# Designing a minibinder for a blue copper domain protein

The target is a bacterial blue (type 1) copper domain protein.

Target sequence: MRAQPTRQLRLTLALAALAAAGLARAEGGTIKGKVDATPPKWLEETVVYLKEVPGTYPPKSHALDQKGMRFVPHVMTVVVGDTVKFLNHDSLVHNVYSPDGEGYNLGSFKQDEERTYTFSKPGVYSQLCSIHPEMLGYVFVGQNPYASPVDKKGAYEIKGVPPGTYKLSVWNSHLKAPDKTVAVAAGKTLDESFSVKR

Starting minibinder sequence: QELTPEELKAEAYELMERNDALEEQFDEAELQRIVRELNRLRRQVFPGSPSDAKYEKAFRKLQAATTPEKRLFHVMVMTGILFQWAFDQ

Predicted starting complex, target first:
């Protein structure tokens, strides 16, 4: 009888320890930094991302707008399996098409109408309007969610990265930079910067 | 005299209007006239460039396409490549 309470207490403590260890493993690290571009006009067409992060990433939905004769945002990151809803908040008819991947044309649609596309393969998909050819956007389709576009100053931030060693890469529409190997620790921030050039 | 980026954009806009007309009423003879003009502009503007490679890929897909919808899509892609090159200058 007294051995049975010690077994139940050991199991309870083991379960609590596993739960606490699980919560500690859920704590992620942060990668941030700056990108500079030569020439600078391509800076905002940049995504910093982790090439491979093992895991299961449930599909999510996103919205990509057409407003002020632009795709908003200009660069969007999603994960394979995600769906993007293309909106039109201009008083004009717009179209969405892409030559990338297998290619698609979502047709033309009026203000407040929408179209959807589900991305089944990783890659970068330019978004174009066949009516207004100056309109250009990018959907970066990654294998994992650990990706960040840059802001107007070239700053980026990737949060919630599981502890581990990864290859940190940069995509730019016209420019290149070498990958970096980075080690991420729970609750820590890494500062990693890139210079993209021809 | 070579085309300026602004002149090339104007040429591409005109071809886009013709593409729109084909979408409403398909005409293979007009499509071929558009393709000849696109090929002329391509050879004048960006031979041997990354844009030239993208254009060639779209042109080969056009040659393989058998439906009006697919043929027009690839002509639209070819037209867009010219415009984007000019915009990037």
């Amino acid at each position: 009888m007294r051995a049975q309470p010690t077994r139940q207490l050991r199991l309870t403590l083991a379960l609590a320890a596993l739960a606490a260890a699980g919560l500690a493993r859920a704590e992620g690290g942060t990668i941030k930094g700056k990108v500079d571009a030569t020439p600078p006009k391509w800076l905002e067409e940049t995504v910093v991302y982790l090439k491979e992060v093992p895991g299961t990433y449930p599909p999510k939905s996103h919205a990509l707008d057409q407003k002020g004769m632009r795709f908003v945002p200009h660069v969007m990151t999603v994960v394979v399996g995600d769906t993007v809803k293309f909106l039109n908040h201009d008083s004009l008819v717009h179209n969405v098409y892409s030559p990338d991947g297998e290619g698609y044309n979502l047709g033309s649609f009026k203000q407040d109408e929408e179209r959807t596309y589900t991305f089944s393969k990783p890659g970068v998909y330019s978004q174009l309007c066949s009516i207004h050819p100056e309109m250009l956007g990018y959907v970066f389709v990654g294998q994992n969610p650990y990706a960040s576009p840059v802001d107007k100053k070239g700053a980026y931030e990737i949060k919630g990265v599981p502890p581990g060693t990864y290859k940190l890469s940069v995509w730019n529409s016209h420019l290149k930079a070498p990958d970096k190997t980075v080690a991420v620790a729970a609750g820590k921030t890494l500062d990693e910067s890139f210079s993209v050039k021809r | 005299q070579e085309l300026t980026p602004e002149e090339l954009k104007a040429e591409a806009y005109e071809l886009m209007e013709r593409n729109d007309a084909l979408e409403e009423q398909f005409d293979e003879a007009e499509l071929q006239r558009i393709v000849r003009e696109l090929n002329r502009l391509r050879r004048q503007v960006f031979p041997g460039s990354p844009s030239d490679a993208k254009y060639e890929k779209a042109f080969r897909k056009l040659q393989a396409a058998t439906t009006p919808e697919k043929r027009l899509f690839h002509v639209m892609v070819m037209t867009g490549i010219l415009f984007q090159w000019a915009f990037d200058q």

All the structures and binding effects described here are computed predictions, not measurements.

Round 1. Y13R, in the binder's first helix, is predicted to boost binding greatly. The tyrosine rests against target P133, and the arginine keeps that contact while adding a salt bridge to target E134. Binder M16 also gains a contact with target S130. Arginine probably suits this spot because its long stem can lie along the proline while its positive tip reaches the acid next door. The swap goes into the working design.

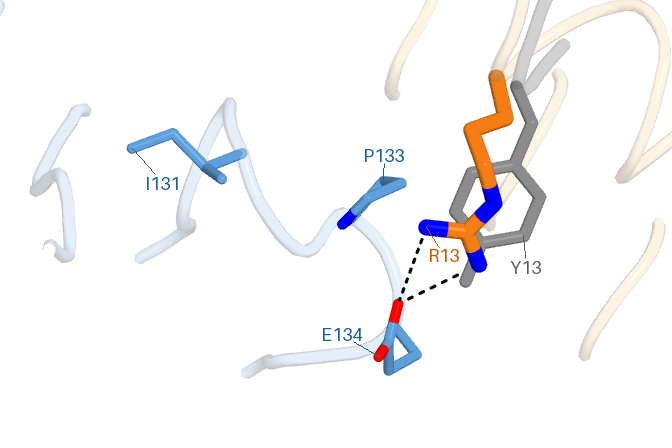
Y13R beside target I131, P133 and E134, with the old side chain in gray, the new one in orange and target residues in blue. Dashes in these pictures mark polar contacts in a single prediction; the text goes by what most predictions agree on, which may be fewer bonds.

Round 2. G80I, in the binder's fourth helix, ranks far worse than the working design. The glycine only grazes target Y97, and with isoleucine there the prediction finds no reliable placement for the binder. A residue with little contact can still matter: having no side chain may be what lets the helix sit close to the target. G80 stays.

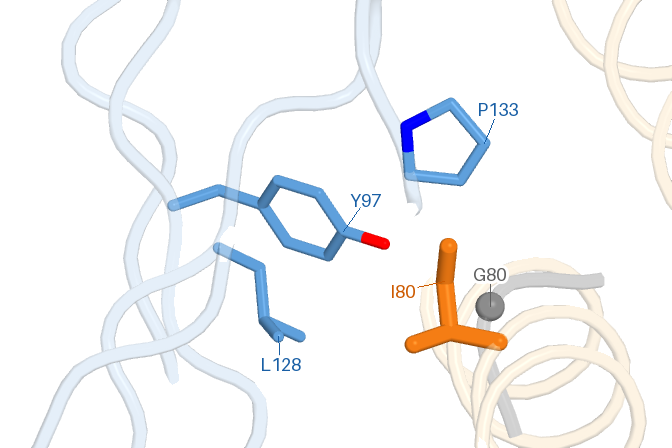
G80I with target Y97, L128 and P133.

Round 3. Q84L, one turn along the same helix, is expected to reduce affinity sharply. The glutamine lies against target L128 and L136 and hydrogen bonds to the backbone of target P133. Leucine cannot form that bond and only brushes L128 and P133. Binder R13 also loses its packing against P133, and binder M16 and M76 lose theirs against target S130. This suggests that the glutamine, which is retained, helps seat the wider interface.

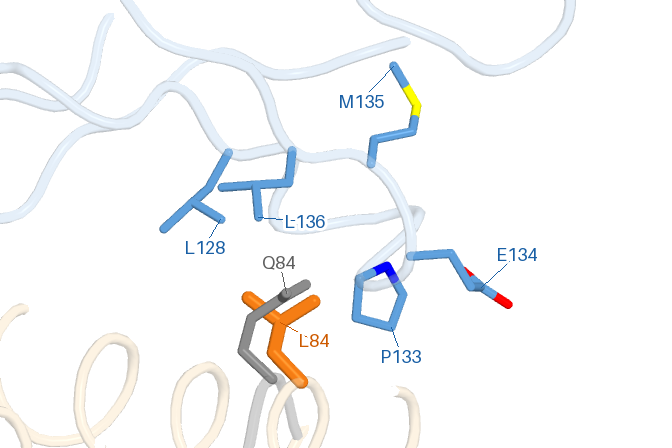
Q84L among target L128, P133, E134, M135 and L136.

Round 4. F46P, in a binder loop, comes out far behind in the prediction. Neither residue makes lasting contact with the target, and the one loss, binder R13's packing against target P133, does not readily explain so large a drop. Proline may distort the loop, or the binder's own fold may need the aromatic ring. The swap is dropped.

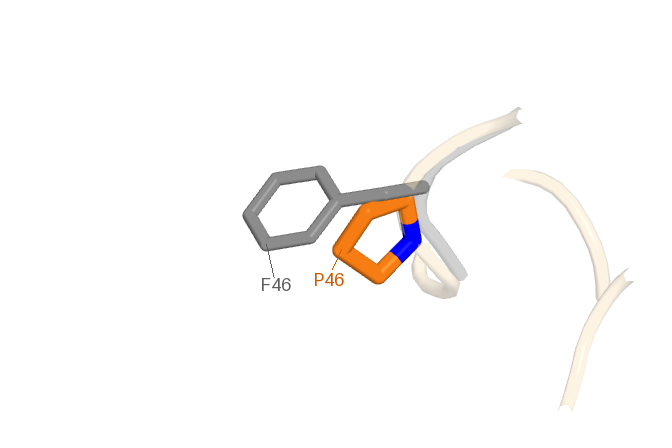
F46P, with no target residue near enough to be drawn.

Round 5. With F87K, near the end of the fourth helix, the design ranks better. The phenylalanine touches target E134 in the starting design but has no consistent partner in the working design. Lysine donates a hydrogen bond to the E134 backbone, which plausibly makes better use of this position. Elsewhere, binder D88 picks up target W42, while binder M16 parts from target P133 and binder V77 from target Y97. The working design now carries Y13R and F87K.

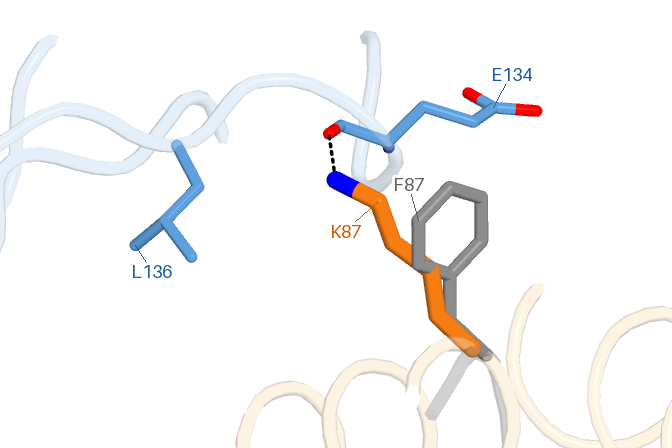
F87K next to target E134 and L136.

Round 6. D88Y, at the next binder position, is predicted to diminish binding. The aspartate touches target W42, hydrogen bonds to target H174 and makes a backbone hydrogen bond with target K41. Tyrosine keeps only the W42 contact. An aromatic ring beside a tryptophan can be a good pairing, but here it apparently cannot make up for the lost polar links, so D88 remains.

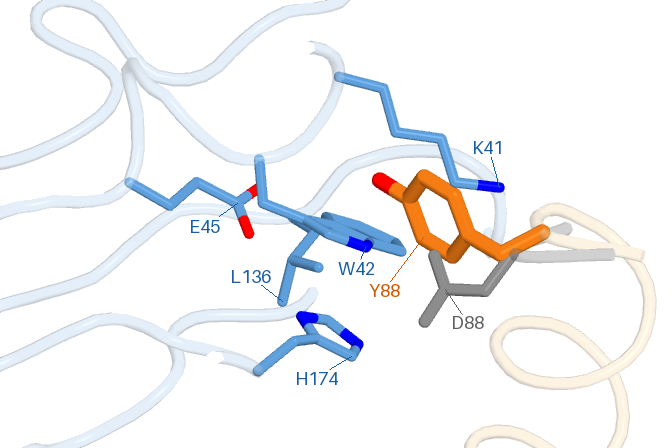
D88Y with target K41, W42, E45, L136 and H174.

Round 7. Q89Y, at the binder's C-terminus, is predicted to be tolerated, ranking about level with the working design. Neither glutamine nor tyrosine engages the target in any sustained way, which fits a loose chain end with little role in the interface. The working design keeps its glutamine.

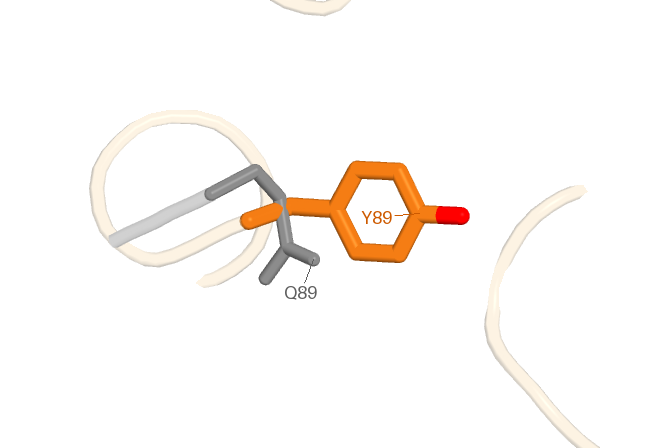
Q89Y, with no target residue close enough to appear.

Round 8. M76Q, in the fourth helix, comes out behind in the prediction. The methionine nestles against target Y97, N105 and S130. Glutamine holds on to Y97 and S130, and even hydrogen bonds to the serine, but loses N105. At target P133, binder M16 gains contact and binder R13 loses it. The new hydrogen bond seems a poor trade for methionine's nonpolar packing, and the swap is set aside.

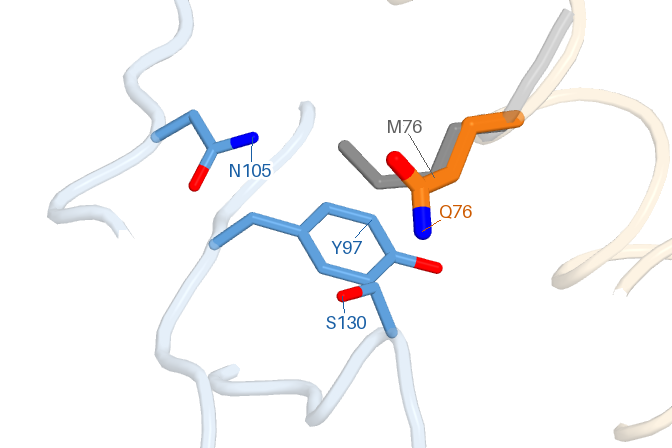
M76Q facing target Y97, N105 and S130.

Round 9. F83R, also in the fourth helix, is predicted to be severely damaging. The phenylalanine presses against target P133 and E134, whereas the arginine variant has no well-defined binding position. A nearby glutamate is evidently not enough to make a positive charge welcome. This position more likely needs a broad nonpolar face to cover the target loop, and F83 is kept.

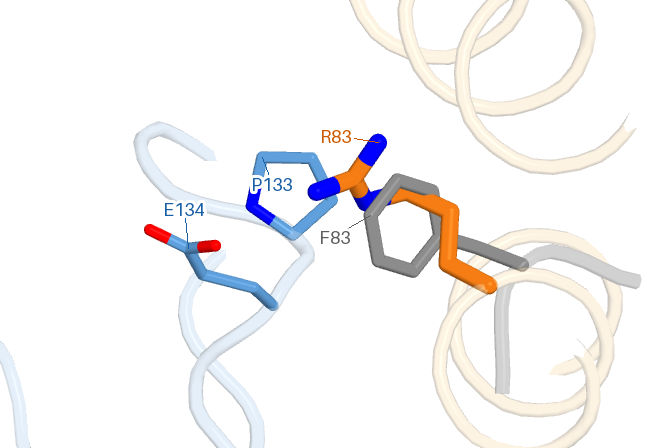
F83R beside target P133 and E134.

Round 10. M76Y ranks far below the working design. Of the methionine's partners on the target, Y97, N105 and S130, tyrosine retains only S130, although binder M16 regains target P133. Taken with round 8, this suggests that the site favors a side chain both flexible and nonpolar, with glutamine too polar and tyrosine too bulky and rigid. Methionine stays.

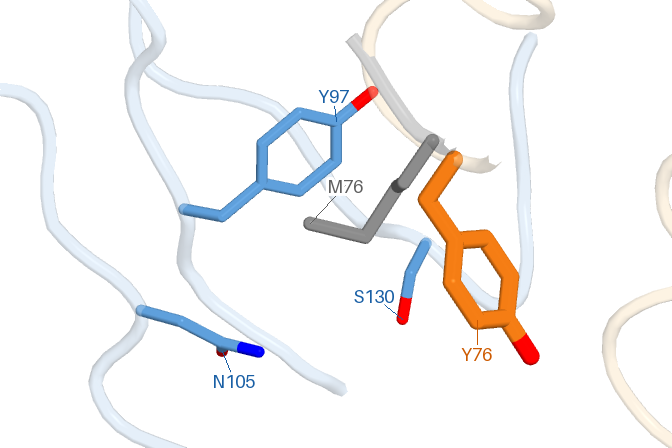
M76Y with target Y97, N105 and S130.

Round 11. R13E, a charge reversal in the first helix, is expected to reduce affinity. The arginine's salt bridge to target E134 disappears, and its packing against target P133 dwindles to a glancing touch, as might be expected when one acid is placed near another. Binder K9 pairs with E134 instead and binder M16 meets P133, which may cushion the loss. The working design keeps R13.

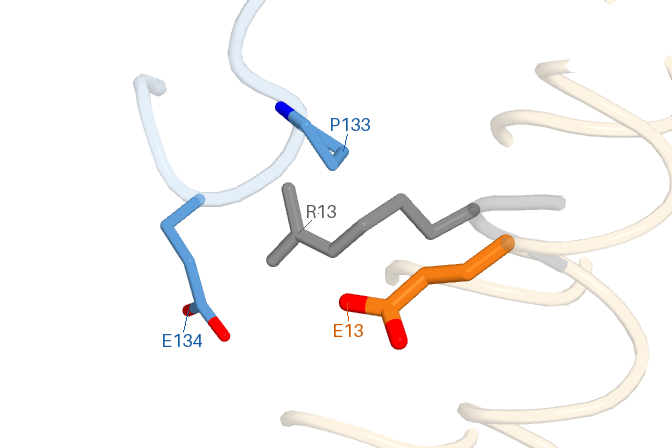
R13E near target P133 and E134.

Round 12. The prediction puts F73Q, in the fourth helix, far behind. The phenylalanine lies across target G103, Y104 and N105, where a loop runs into a strand. With glutamine, no dependable arrangement of the complex emerges, so its contacts cannot be read. The flat ring probably provides an anchor that a smaller, polar side chain cannot, and it stays in place.

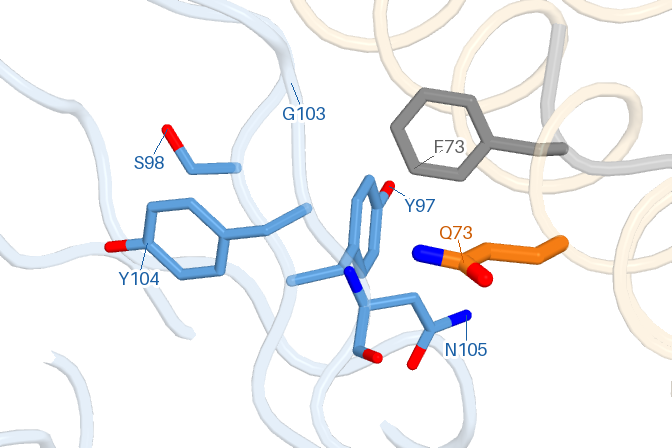
F73Q alongside target Y97, S98, G103, Y104 and N105.

Round 13. Q84R ranks worse. Like glutamine, arginine hydrogen bonds to the backbone of target P133 and touches target L136, but it gives up target L128. Binder K87 also loses its bond to the backbone of target E134, while binder M16 gains contact with P133. The longer, charged side chain seems to supply the hydrogen bond at some cost to the surrounding fit, and it is not carried forward.

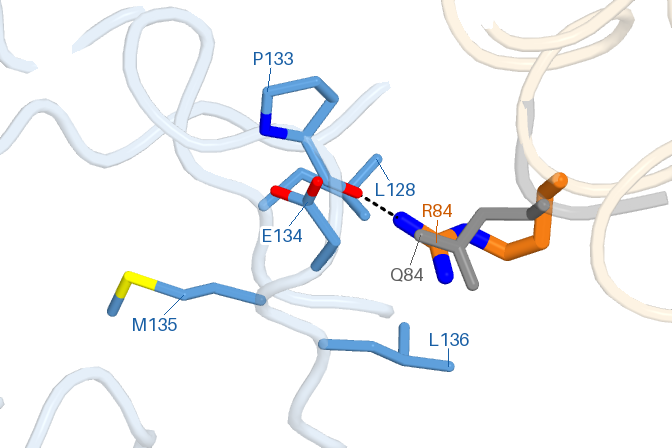
Q84R with target L128, P133, E134, M135 and L136.

Round 14. Q84I is predicted to diminish binding greatly. Isoleucine preserves the packing against target L128 and L136 but cannot bond to the backbone of target P133. Binder M76 loses target S130 and binder K87 its bond to target E134, though binder M16 gains P133. Leucine and isoleucine both lack the P133 hydrogen bond and both fall far behind, while arginine keeps it and suffers less, which points to that bond as a key contribution. Q84 remains.

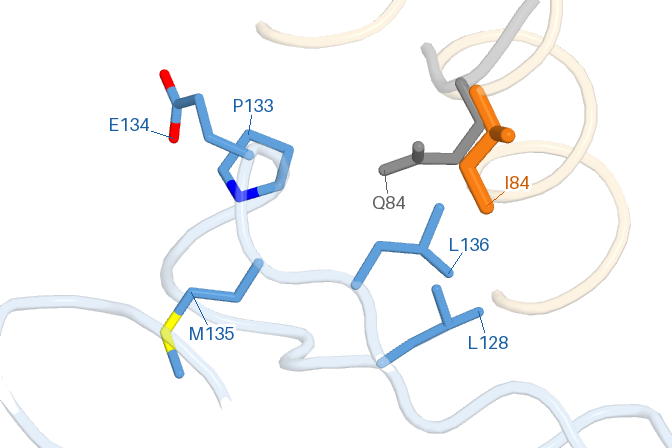
Q84I among target L128, P133, E134, M135 and L136.

Round 15. A steep loss of affinity is expected from V77R, in the fourth helix. The valine sits against target P99, and with arginine in its place the binder's position on the target becomes uncertain. A compact nonpolar group is a natural partner for a proline ring, and there may be no room for a long, charged one. The swap is rejected.

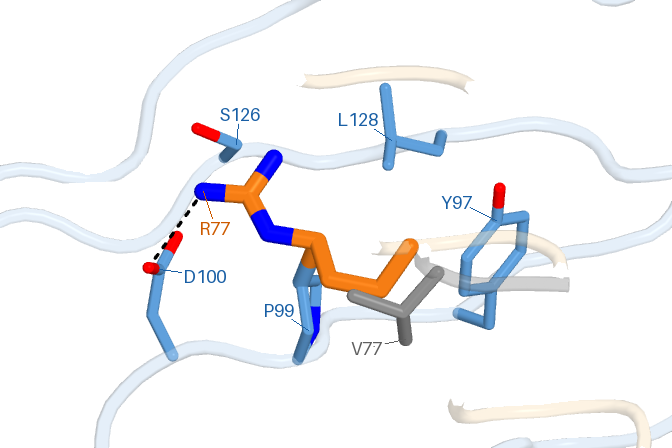
V77R with target Y97, P99, D100, S126 and L128.

Round 16. F83E ranks far worse. Where phenylalanine covers target P133 and E134, glutamate leaves the prediction unable to settle on a bound arrangement. Repulsion from E134 could contribute, but arginine also fares very badly here, so the simpler inference is that losing the nonpolar ring hurts whichever charge replaces it. The working design is unchanged.

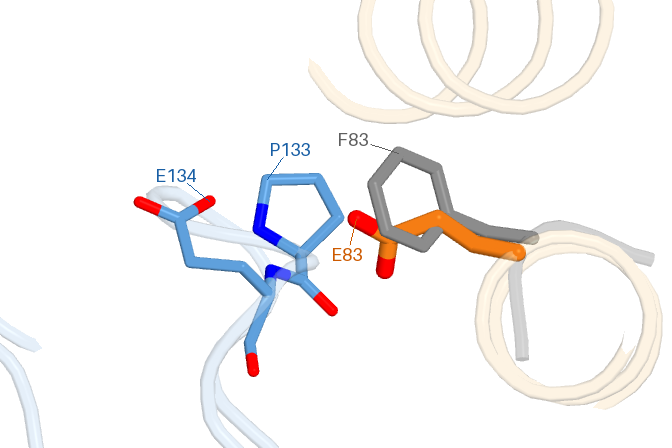
F83E next to target P133 and E134.

The best design overall carries Y13R and F87K. It ranks far better than the start, and its interface is predicted with confidence.

Final sequence: QELTPEELKAEARELMERNDALEEQFDEAELQRIVRELNRLRRQVFPGSPSDAKYEKAFRKLQAATTPEKRLFHVMVMTGILFQWAKDQ

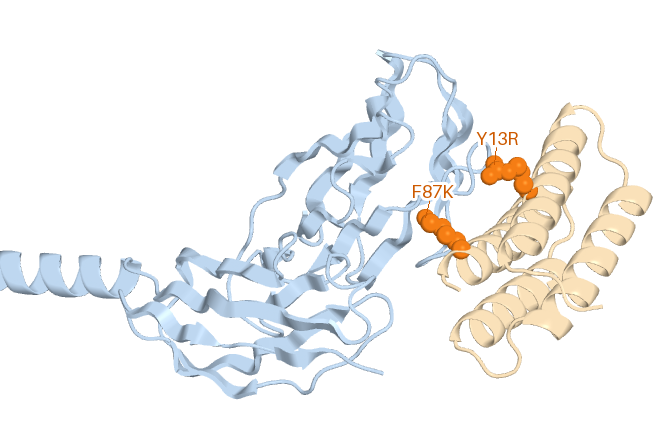
The whole final complex, with the target in pale blue, the binder in pale orange and the side chains changed by Y13R and F87K as orange spheres.

Against this target, the predictions favor a binder whose fourth helix presents a closely fitted, mostly nonpolar face. That means aromatic rings at binder 73, across target G103 to N105, and at binder 83, over target P133 and E134. Between them, the binder does best with a flexible methionine at 76, a compact valine at 77 and a glycine at 80, where space appears tight.

Alongside that face, the predictions reward specific polar contacts. Binder Q84 combines a hydrogen bond to the backbone of target P133 with packing against target L128 and L136. Target E134 is met by positive side chains, with binder R13 reaching its acid group from the first helix and binder K87 its backbone. Binder D88 adds hydrogen bonds to target K41 and H174.

The binder changes they disfavor are charge at 77 or 83, added bulk at 80, glutamine at 73 or 76, tyrosine at 76 or 88, an acid at 13, and arginine or, more strongly, a purely nonpolar side chain at 84. They also weigh heavily against proline at 46, even though that loop position lies away from the target.